Antibody variants against Immunity protein 7

Target, Immunity protein 7: MFEYHGWITVRETAEDDDDDARLQEIVDGIAARIRELDSPYLLDLRWMNGEAFIHLGGFRNHHDPKIPAFFREVGQRAPGSYGLLHLWDDEDPGRENEFRVLRLVRGRVAEDTETLLSPCIPVLEDPFTPSA

Starting antibody Fv: VH: EVQLVQSGAEVKKPGASVKVSCKASGYTVSWYFTHWVRQAPGQGLEWIGGIIPVAGRIVYRRKFQGRVTMTADTSTSTVYMELSSLRSEDTAVYYCARILPGPDDEVWGQGTLVTVSS VL: DVQVTQSPSSLSASVGDRVTITCRSSQSDEESKFMNPRSWYLHKPGKAPQLLIYEAKYRASGVPDRFSGSGSGTDFTLTISSLQPEDFATYYCMQDWDRILTFGQGTKVEIK

The predicted pose of the binder on its target:
Amino acid sequence: MFEYHGWITVRETAEDDDDDARLQEIVDGIAARIRELDSPYLLDLRWMNGEAFIHLGGFRNHHDPKIPAFFREVGQRAPGSYGLLHLWDDEDPGRENEFRVLRLVRGRVAEDTETLLSPCIPVLEDPFTPSA
Amino acid sequence: EVQLVQSGAEVKKPGASVKVSCKASGYTVSWYFTHWVRQAPGQGLEWIGGIIPVAGRIVYRRKFQGRVTMTADTSTSTVYMELSSLRSEDTAVYYCARILPGPDDEVWGQGTLVTVSS
Amino acid sequence: DVQVTQSPSSLSASVGDRVTITCRSSQSDEESKFMNPRSWYLHKPGKAPQLLIYEAKYRASGVPDRFSGSGSGTDFTLTISSLQPEDFATYYCMQDWDRILTFGQGTKVEIK
Repeated sequence: MFEYHGWITVRETAEDDDDDARLQEIVDGIAARIRELDSPYLLDLRWMNGEAFIHLGGFRNHHDPKIPAFFREVGQRAPGSYGLLHLWDDEDPGRENEFRVLRLVRGRVAEDTETLLSPCIPVLEDPFTPSA
Repeated sequence: EVQLVQSGAEVKKPGASVKVSCKASGYTVSWYFTHWVRQAPGQGLEWIGGIIPVAGRIVYRRKFQGRVTMTADTSTSTVYMELSSLRSEDTAVYYCARILPGPDDEVWGQGTLVTVSS
Repeated sequence: DVQVTQSPSSLSASVGDRVTITCRSSQSDEESKFMNPRSWYLHKPGKAPQLLIYEAKYRASGVPDRFSGSGSGTDFTLTISSLQPEDFATYYCMQDWDRILTFGQGTKVEIK
């Protein structure tokens, strides 16, 4: 099983002189890329309260390399972007019950482990215990 | 139908410059990194740098910093690589390529032979 | 800078042989495999390089299943399970580290 949830705020930071036009060009390119990917799951780009925002999520039988690649591609096109993408792949040895987190900051992505939640809680692991 | 078509072979003298063009068709060149890779005779593949026009970003391999300039003309869907202060060791086939971080279609130009000789 | 060392530099093999080519990176991808992808290329004289494997283990479109990639951390490999006549070429690994591409030195696979 492969499960993912994520969001990106799309921003331009390389030049300040013409931010709105350059940001619109970046957003148009990402929109075209989203159409090419033609995902059967959530992959949405829209303006919300003056921000260009991407929301993605899905649940598949096997790993889909296009998902983390797309997340990285947005960072390449929009060097001011930031966001998170949670990934779970139950076929990943040693990480079968673990969300990986891709953290996008200023167009660069780092990979971390989600420490607050696993994909199997609360159904398959310990009983729910409210915060002490 | 996605293609990269490069300019023709060039013969240059040491100290000159060369500017190789790479014309994209079937996609919008501004939205993708275009990379330049060369192969000198008897040598391996060597990355030179890349440009993504929409982001205003250019990355050069450190070895070429100061001698290479990459530009784009989005109105003609063309990316350029200019290498200055040419030496005999710059004799190579130069490729442009759309290399994506993911699984999707990677596209290479046909290559441009640049020969630097006295 | 990321350094990628490829071995062997050349090998001789017969049709039907199993061939393994190894690259070693100065930078582990164990905590960054999604962001620092590794690829394998086939290159023949007079032709552009052809992508065989992306993200260490996935075959590019149209690549026969005799080609496989594996490995993580510092070491990654290309395996050709049963060498065919069209497979005599030079093979390169490549690592993308923060938009800087690093090719291995190449492995020339020659007919025995």

All structures and effects on binding described here were predicted by computation, and none was measured.

1. The first variant was H:Pro101Gln/L:Asp96Ala (H: and L: mark the heavy and light chains, each numbered sequentially; target residues have no prefix). The proline had grazed Ala69 and Arg72, and the aspartate had formed a salt bridge with Arg72. The predicted grip tightened, and this became the baseline. H:Gln101 made a backbone hydrogen bond to Arg72, and L:Glu31 paired with Arg108, perhaps offsetting the lost bridge.

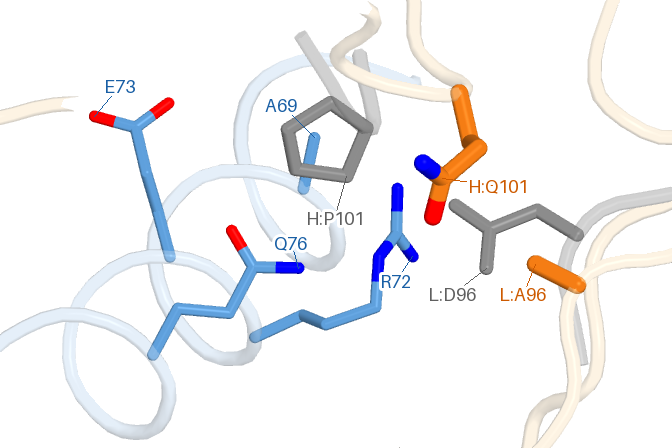
H:Pro101Gln/L:Asp96Ala near Ala69 and Arg72, with old side chains gray, new ones orange and target residues blue. Each close-up shows one of several predicted models, with close polar atoms joined by dashes; the text follows the consensus of the predictions, so the two can differ.

2. H:Phe33Ser/L:Trp97Tyr replaced two aromatics that lightly touched Gln76 and Arg108, respectively. Predicted affinity sank far below the baseline, and the edits were dropped. No reliable binding arrangement emerged, so contacts could not explain the loss; the original rings may have supported their loops.

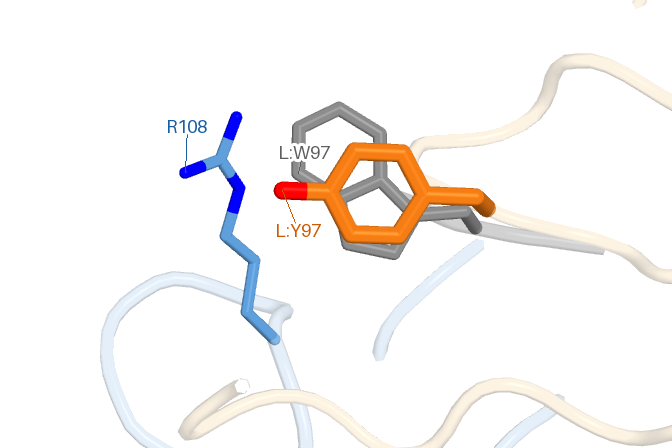
L:Trp97Tyr beside Arg108.

3. H:Ile52Leu/L:Phe34Tyr altered an isoleucine resting against Gln76 and Arg77 and a phenylalanine against Arg108 and Ala110. It yielded a binder expected to grip far less firmly than the baseline, which stood. The complex was too uncertain to show whether the shifted branch or the added hydroxyl mattered.

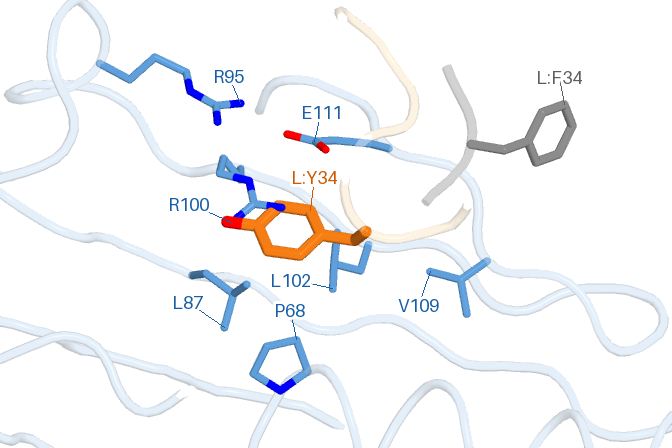
L:Phe34Tyr overlaid on the baseline pose, near Pro68, Leu87, Leu102 and Glu111.

4. In H:Ile52Leu/H:Gly56Asp/L:Met35Leu/L:Trp97Tyr, two earlier edits were joined by changes to a glycine grazing Arg22 and a methionine lying against Leu102 and Val109. The modelled grip loosened greatly, and nothing was kept. With four edits and no dependable structure, the cause remained open.

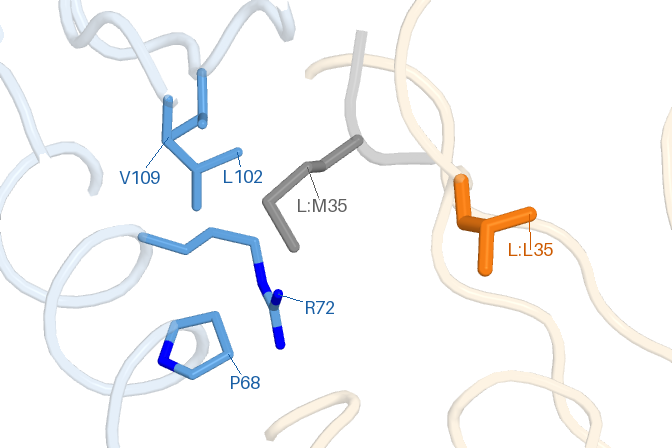
L:Met35Leu overlaid on the baseline pose, near Arg72, Leu102 and Val109.

5. H:Ala55Ile/L:Tyr58Arg changed an alanine nestled against Arg77 and Pro79 and a tyrosine that touched Pro65 and hydrogen-bonded to His63. Computed affinity fell far below the baseline, which was retained. The binder could not be placed with confidence. Crowding by isoleucine and loss of the tyrosine ring were both plausible causes.

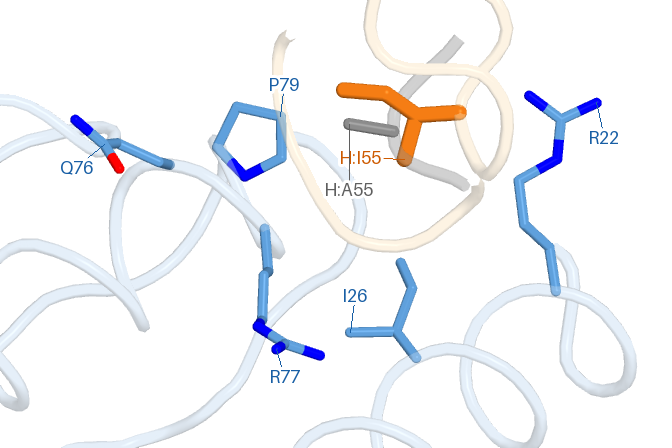
H:Ala55Ile near Ile26, Arg77 and Pro79.

6. Next came H:Pro53Thr/H:Gln101Pro/H:Pro103Ser/L:Arg99Asp. H:Pro53 and H:Gln101 had made backbone hydrogen bonds to Arg22 and Arg72, H:Pro103 had leaned on Lys66 and Ala69, and L:Arg99 had lacked a steady partner. The resulting binder was predicted to grip more firmly and became the baseline. H:Thr53 kept its backbone bond, while the other new residues made only light contacts. Nearby, H:Leu100 settled against Glu73, H:Asp105 took over the Arg33 salt bridge from H:Asp104, and H:Asp104 escaped the like charge of Glu73. This rearrangement of CDR-H3 may have helped, though no edit was isolated.

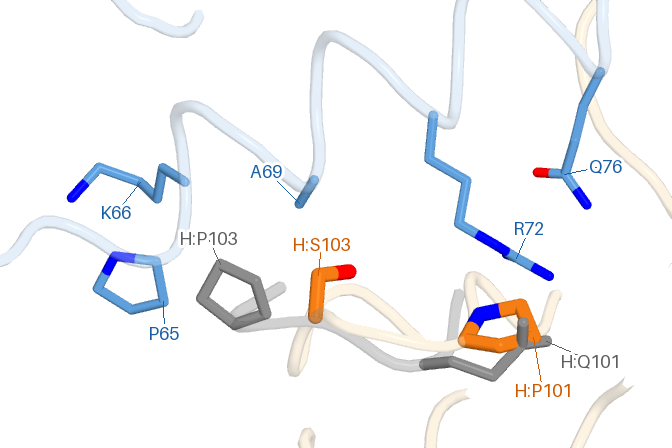
H:Gln101Pro/H:Pro103Ser near Lys66, Ala69, Arg72 and Gln76.

7. H:Tyr32Glu/H:Phe33Asn removed a tyrosine hydrogen-bonded to Arg77 and a phenylalanine brushing Gln76. The predicted grip loosened sharply, and the pair was discarded. H:Glu32 formed a salt bridge with Arg77, but the binder shifted and H:Trp31 left Asp28 and Gly29. One new charge pair apparently could not repay the lost packing.

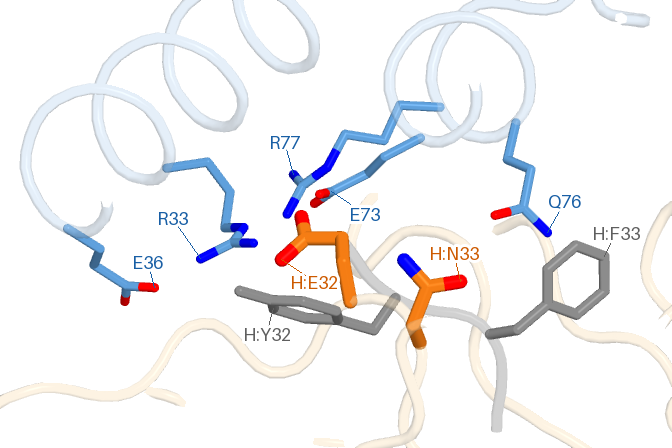
H:Tyr32Glu/H:Phe33Asn near Glu73, Gln76 and Arg77.

8. H:Gly56Arg/H:Asp105Asn changed the glycine beside Arg22 and an aspartate that paired with Arg33 but sat near Glu36. Expected affinity stayed about level with the baseline, which remained in place. H:Arg56 bridged to Glu12 and Asp19 while pressing against positive Arg22, and H:Asn105 gave up both an attraction and a repulsion. Gains and costs may have cancelled.

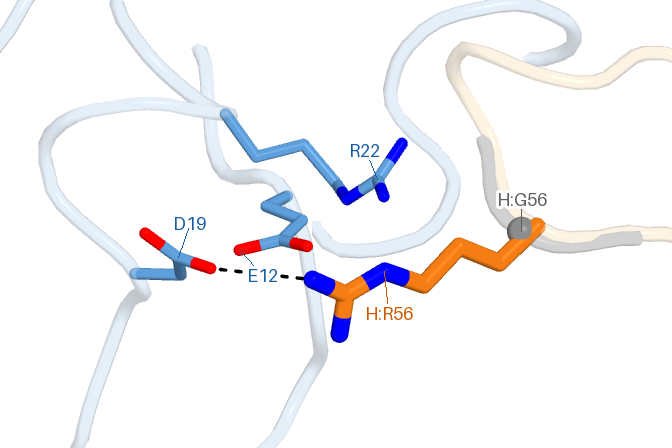
H:Gly56Arg with Glu12, Asp19 and Arg22.

9. L:Glu55Gly/L:Ala96Asp replaced a glutamate with no stable contact and an alanine that just reached Arg72. It yielded a binder modelled to grip more firmly, and both edits were carried forward. L:Asp96 regained its salt bridge with Arg72, H:Pro101 packed against Arg72 and Gln76, and L:Gly55 found no partner. The bridge was a likely contributor, although variant 1 had improved despite losing it and the glycine could have acted indirectly.

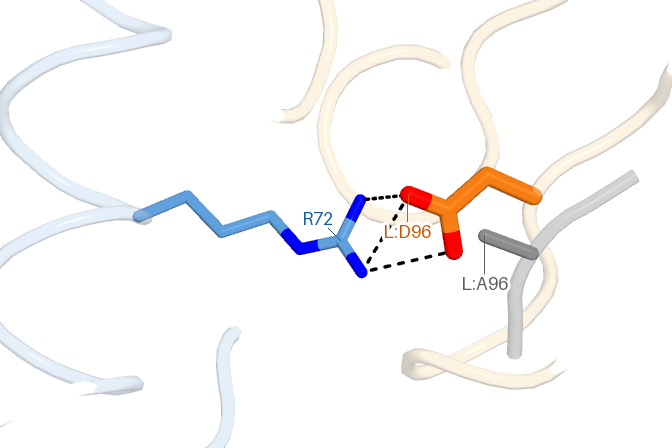
L:Ala96Asp beside Arg72.

10. H:Arg57Asn/L:Asp96Glu removed a positive charge near Arg108 and lengthened the acid paired with Arg72. The computed grip became much looser, so the baseline stood. H:Asn57 made no lasting contact. L:Glu96 kept the bridge, but the binder moved, pulling H:Ser30 from Glu25 and H:Trp31 from Asp28 and Ala32. The longer acid may have preserved the pairing at the expense of the overall fit.

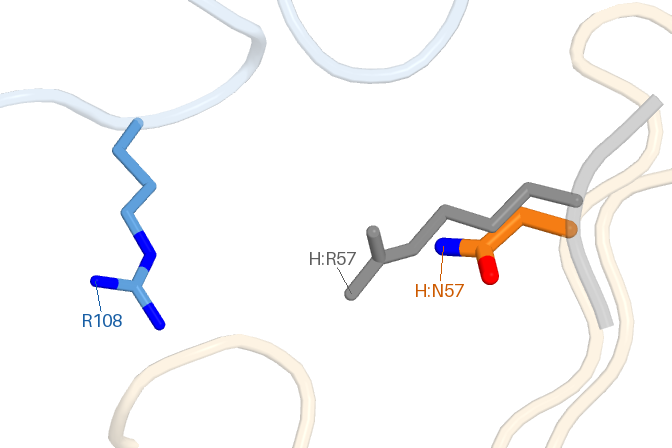
H:Arg57Asn beside Arg108.

11. H:Trp31Phe/H:Ile52Val shrank the tryptophan covering Asp28, Gly29 and Ala32 and the isoleucine against Gln76 and Arg77. Predicted affinity dropped far below the baseline, and neither edit was kept. H:Phe31 lay against Ile26 and Arg77 instead, and H:Val52 scarcely reached Gln76. Glycine and alanine leave a shallow patch on a helix, which probably suited the broader tryptophan ring.

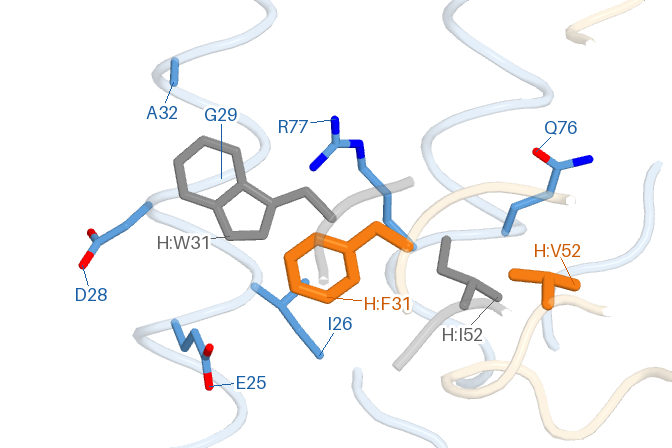
H:Trp31Phe/H:Ile52Val near Ile26, Gly29, Ala32, Gln76 and Arg77.

12. L:Glu30Ser/L:Lys33Glu edited two CDR-L1 residues with backbone hydrogen bonds to Arg95 and Glu111, respectively; the lysine also lay near positive Arg95. This binder was expected to grip far less firmly and was set aside. L:Glu33 paired with Arg100, but L:Ser30 lost contact, and H:Pro101 left Arg72 and Gln76. The loop's original hydrogen bonds may have helped seat both chains.

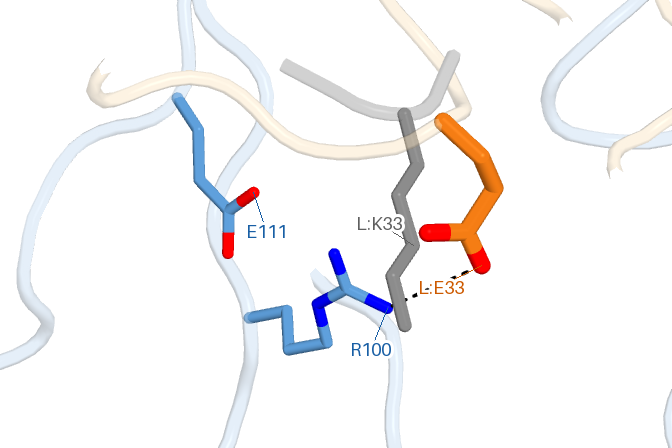
L:Lys33Glu with Arg100 and Glu111.

13. H:Leu100Tyr/L:Asn36Glu replaced the leucine against Glu73 and an asparagine skimming Arg72. The modelled grip loosened, leaving the baseline unchanged. H:Tyr100 touched Ala69 and Glu73 and hydrogen-bonded to the Ala69 backbone, while L:Glu36 found no partner. H:Pro101 lost its packing and L:Glu31 its bridge to Arg95, which probably outweighed the local gains.

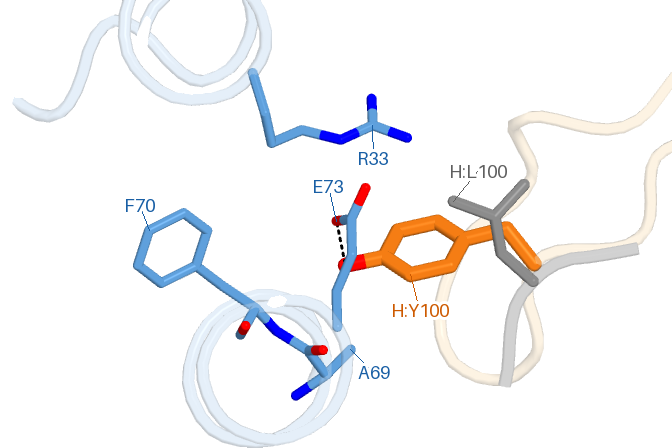
H:Leu100Tyr near Arg33, Ala69, Phe70 and Glu73.

14. H:Ile52Leu/H:Thr53Pro/H:Arg57Asn/L:Asp99Tyr changed the isoleucine on Gln76 and Arg77, a threonine grazing Arg22, the arginine near Arg108, and an aspartate that by now bridged to Arg72 and hydrogen-bonded to Gln76. Computed affinity stayed roughly level, and the baseline was retained. H:Leu52 preserved the packing, H:Pro53 and H:Asn57 touched little or nothing, and H:Tyr99 lay against Arg72 and Gln76, perhaps replacing polar bonds with surface contact. That H:Ile52Leu and H:Arg57Asn were tolerated here suggested that their earlier losses involved the accompanying edits or a different baseline.

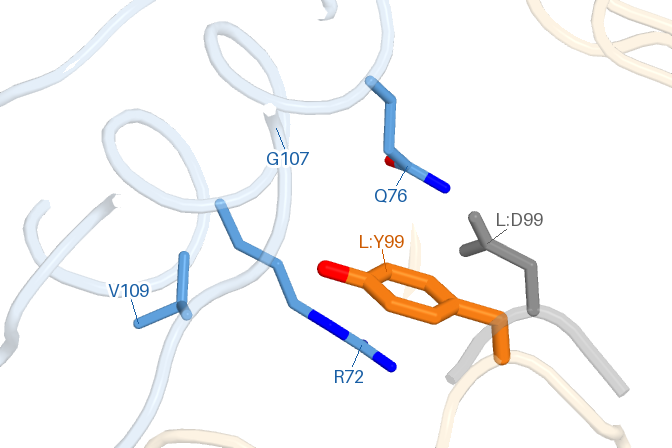
L:Asp99Tyr near Arg72, Gln76 and Val109.

15. In H:Phe33Leu/H:Ala55Val/H:Pro101Val/L:Phe34Leu, the old heavy-chain residues had together covered Arg72, Gln76, Arg77 and Pro79, while L:Phe34 had sat among His63, Pro68, Leu87, Leu102 and Glu111. The edits yielded a binder predicted to grip much less firmly, and were dropped. H:Leu33 and H:Val101 made only glancing contacts, H:Val55 lost Arg77, and L:Leu34 gained Arg100 but lost His63 and Leu87. All four remained hydrophobic, so shape was the likelier problem.

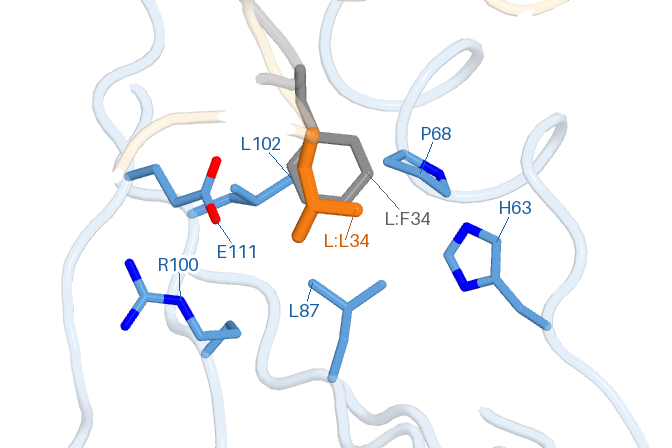
L:Phe34Leu among His63, Pro68, Leu87 and Leu102.

16. H:Gly56Asp/H:Leu100Pro/L:Met35Leu/L:Asp99Gly altered a glycine without steady contacts, the leucine on Glu73, the methionine touching Arg72 and Val109, and the aspartate holding Arg72 and Gln76. The expected grip loosened, and the baseline stood. H:Asp56 met Arg22 and L:Leu35 lay against Leu102, Val109 and Glu111, but H:Pro100 and L:Gly99 largely lost contact and the binder shifted. Removing those two side chains may have unseated it.

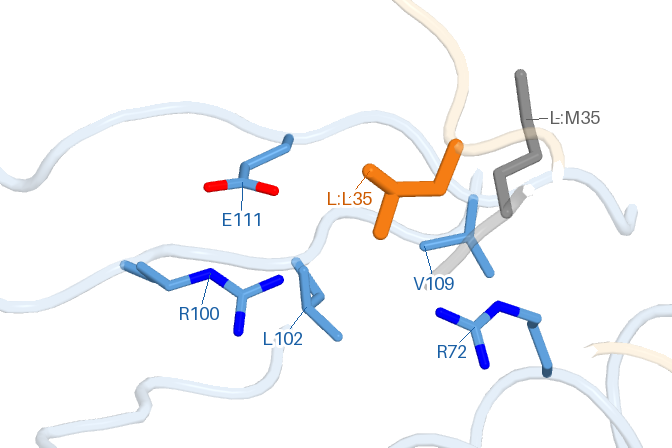
L:Met35Leu near Arg72, Leu102, Val109 and Glu111.

The best design was variant 9, with predicted binding far better than the start. Because H:Pro101 and L:Asp96 had been restored, its net edits were H:Pro53Thr/H:Pro103Ser/L:Glu55Gly/L:Arg99Asp.

Its sequence: VH: EVQLVQSGAEVKKPGASVKVSCKASGYTVSWYFTHWVRQAPGQGLEWIGGIITVAGRIVYRRKFQGRVTMTADTSTSTVYMELSSLRSEDTAVYYCARILPGSDDEVWGQGTLVTVSS VL: DVQVTQSPSSLSASVGDRVTITCRSSQSDEESKFMNPRSWYLHKPGKAPQLLIYGAKYRASGVPDRFSGSGSGTDFTLTISSLQPEDFATYYCMQDWDDILTFGQGTKVEIK

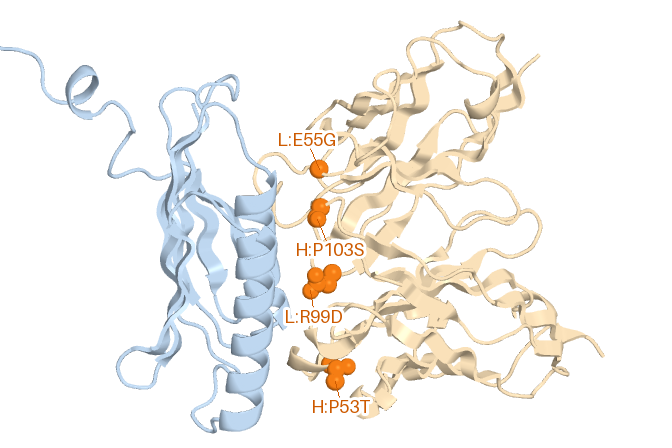
The final complex, with the target pale blue, the binder pale orange and side chains that differ from the start as orange spheres.

Against this target, the predictions favored two large aromatic anchors: H:Trp31 on the helix at Gly29 and Ala32, and L:Phe34 among Pro68, Leu87 and Leu102. They also favored closely fitted nonpolar residues along the stretch from Arg72 to Pro79, namely aromatic H:Phe33, isoleucine or leucine at H:52, small H:Ala55, H:Leu100 and H:Pro101. Acids met the target's arginines, with L:Asp96 and L:Asp99 at Arg72, L:Glu31 at Arg95 and Arg100, and L:Asp98 at Arg108, although tyrosine was tolerated at L:99.

The predictions disfavored variants that shrank the aromatics, enlarged H:Ala55, lengthened L:Asp96 or gained a local bond while displacing established packing. Since every variant combined edits, these preferences for individual positions remained inferences.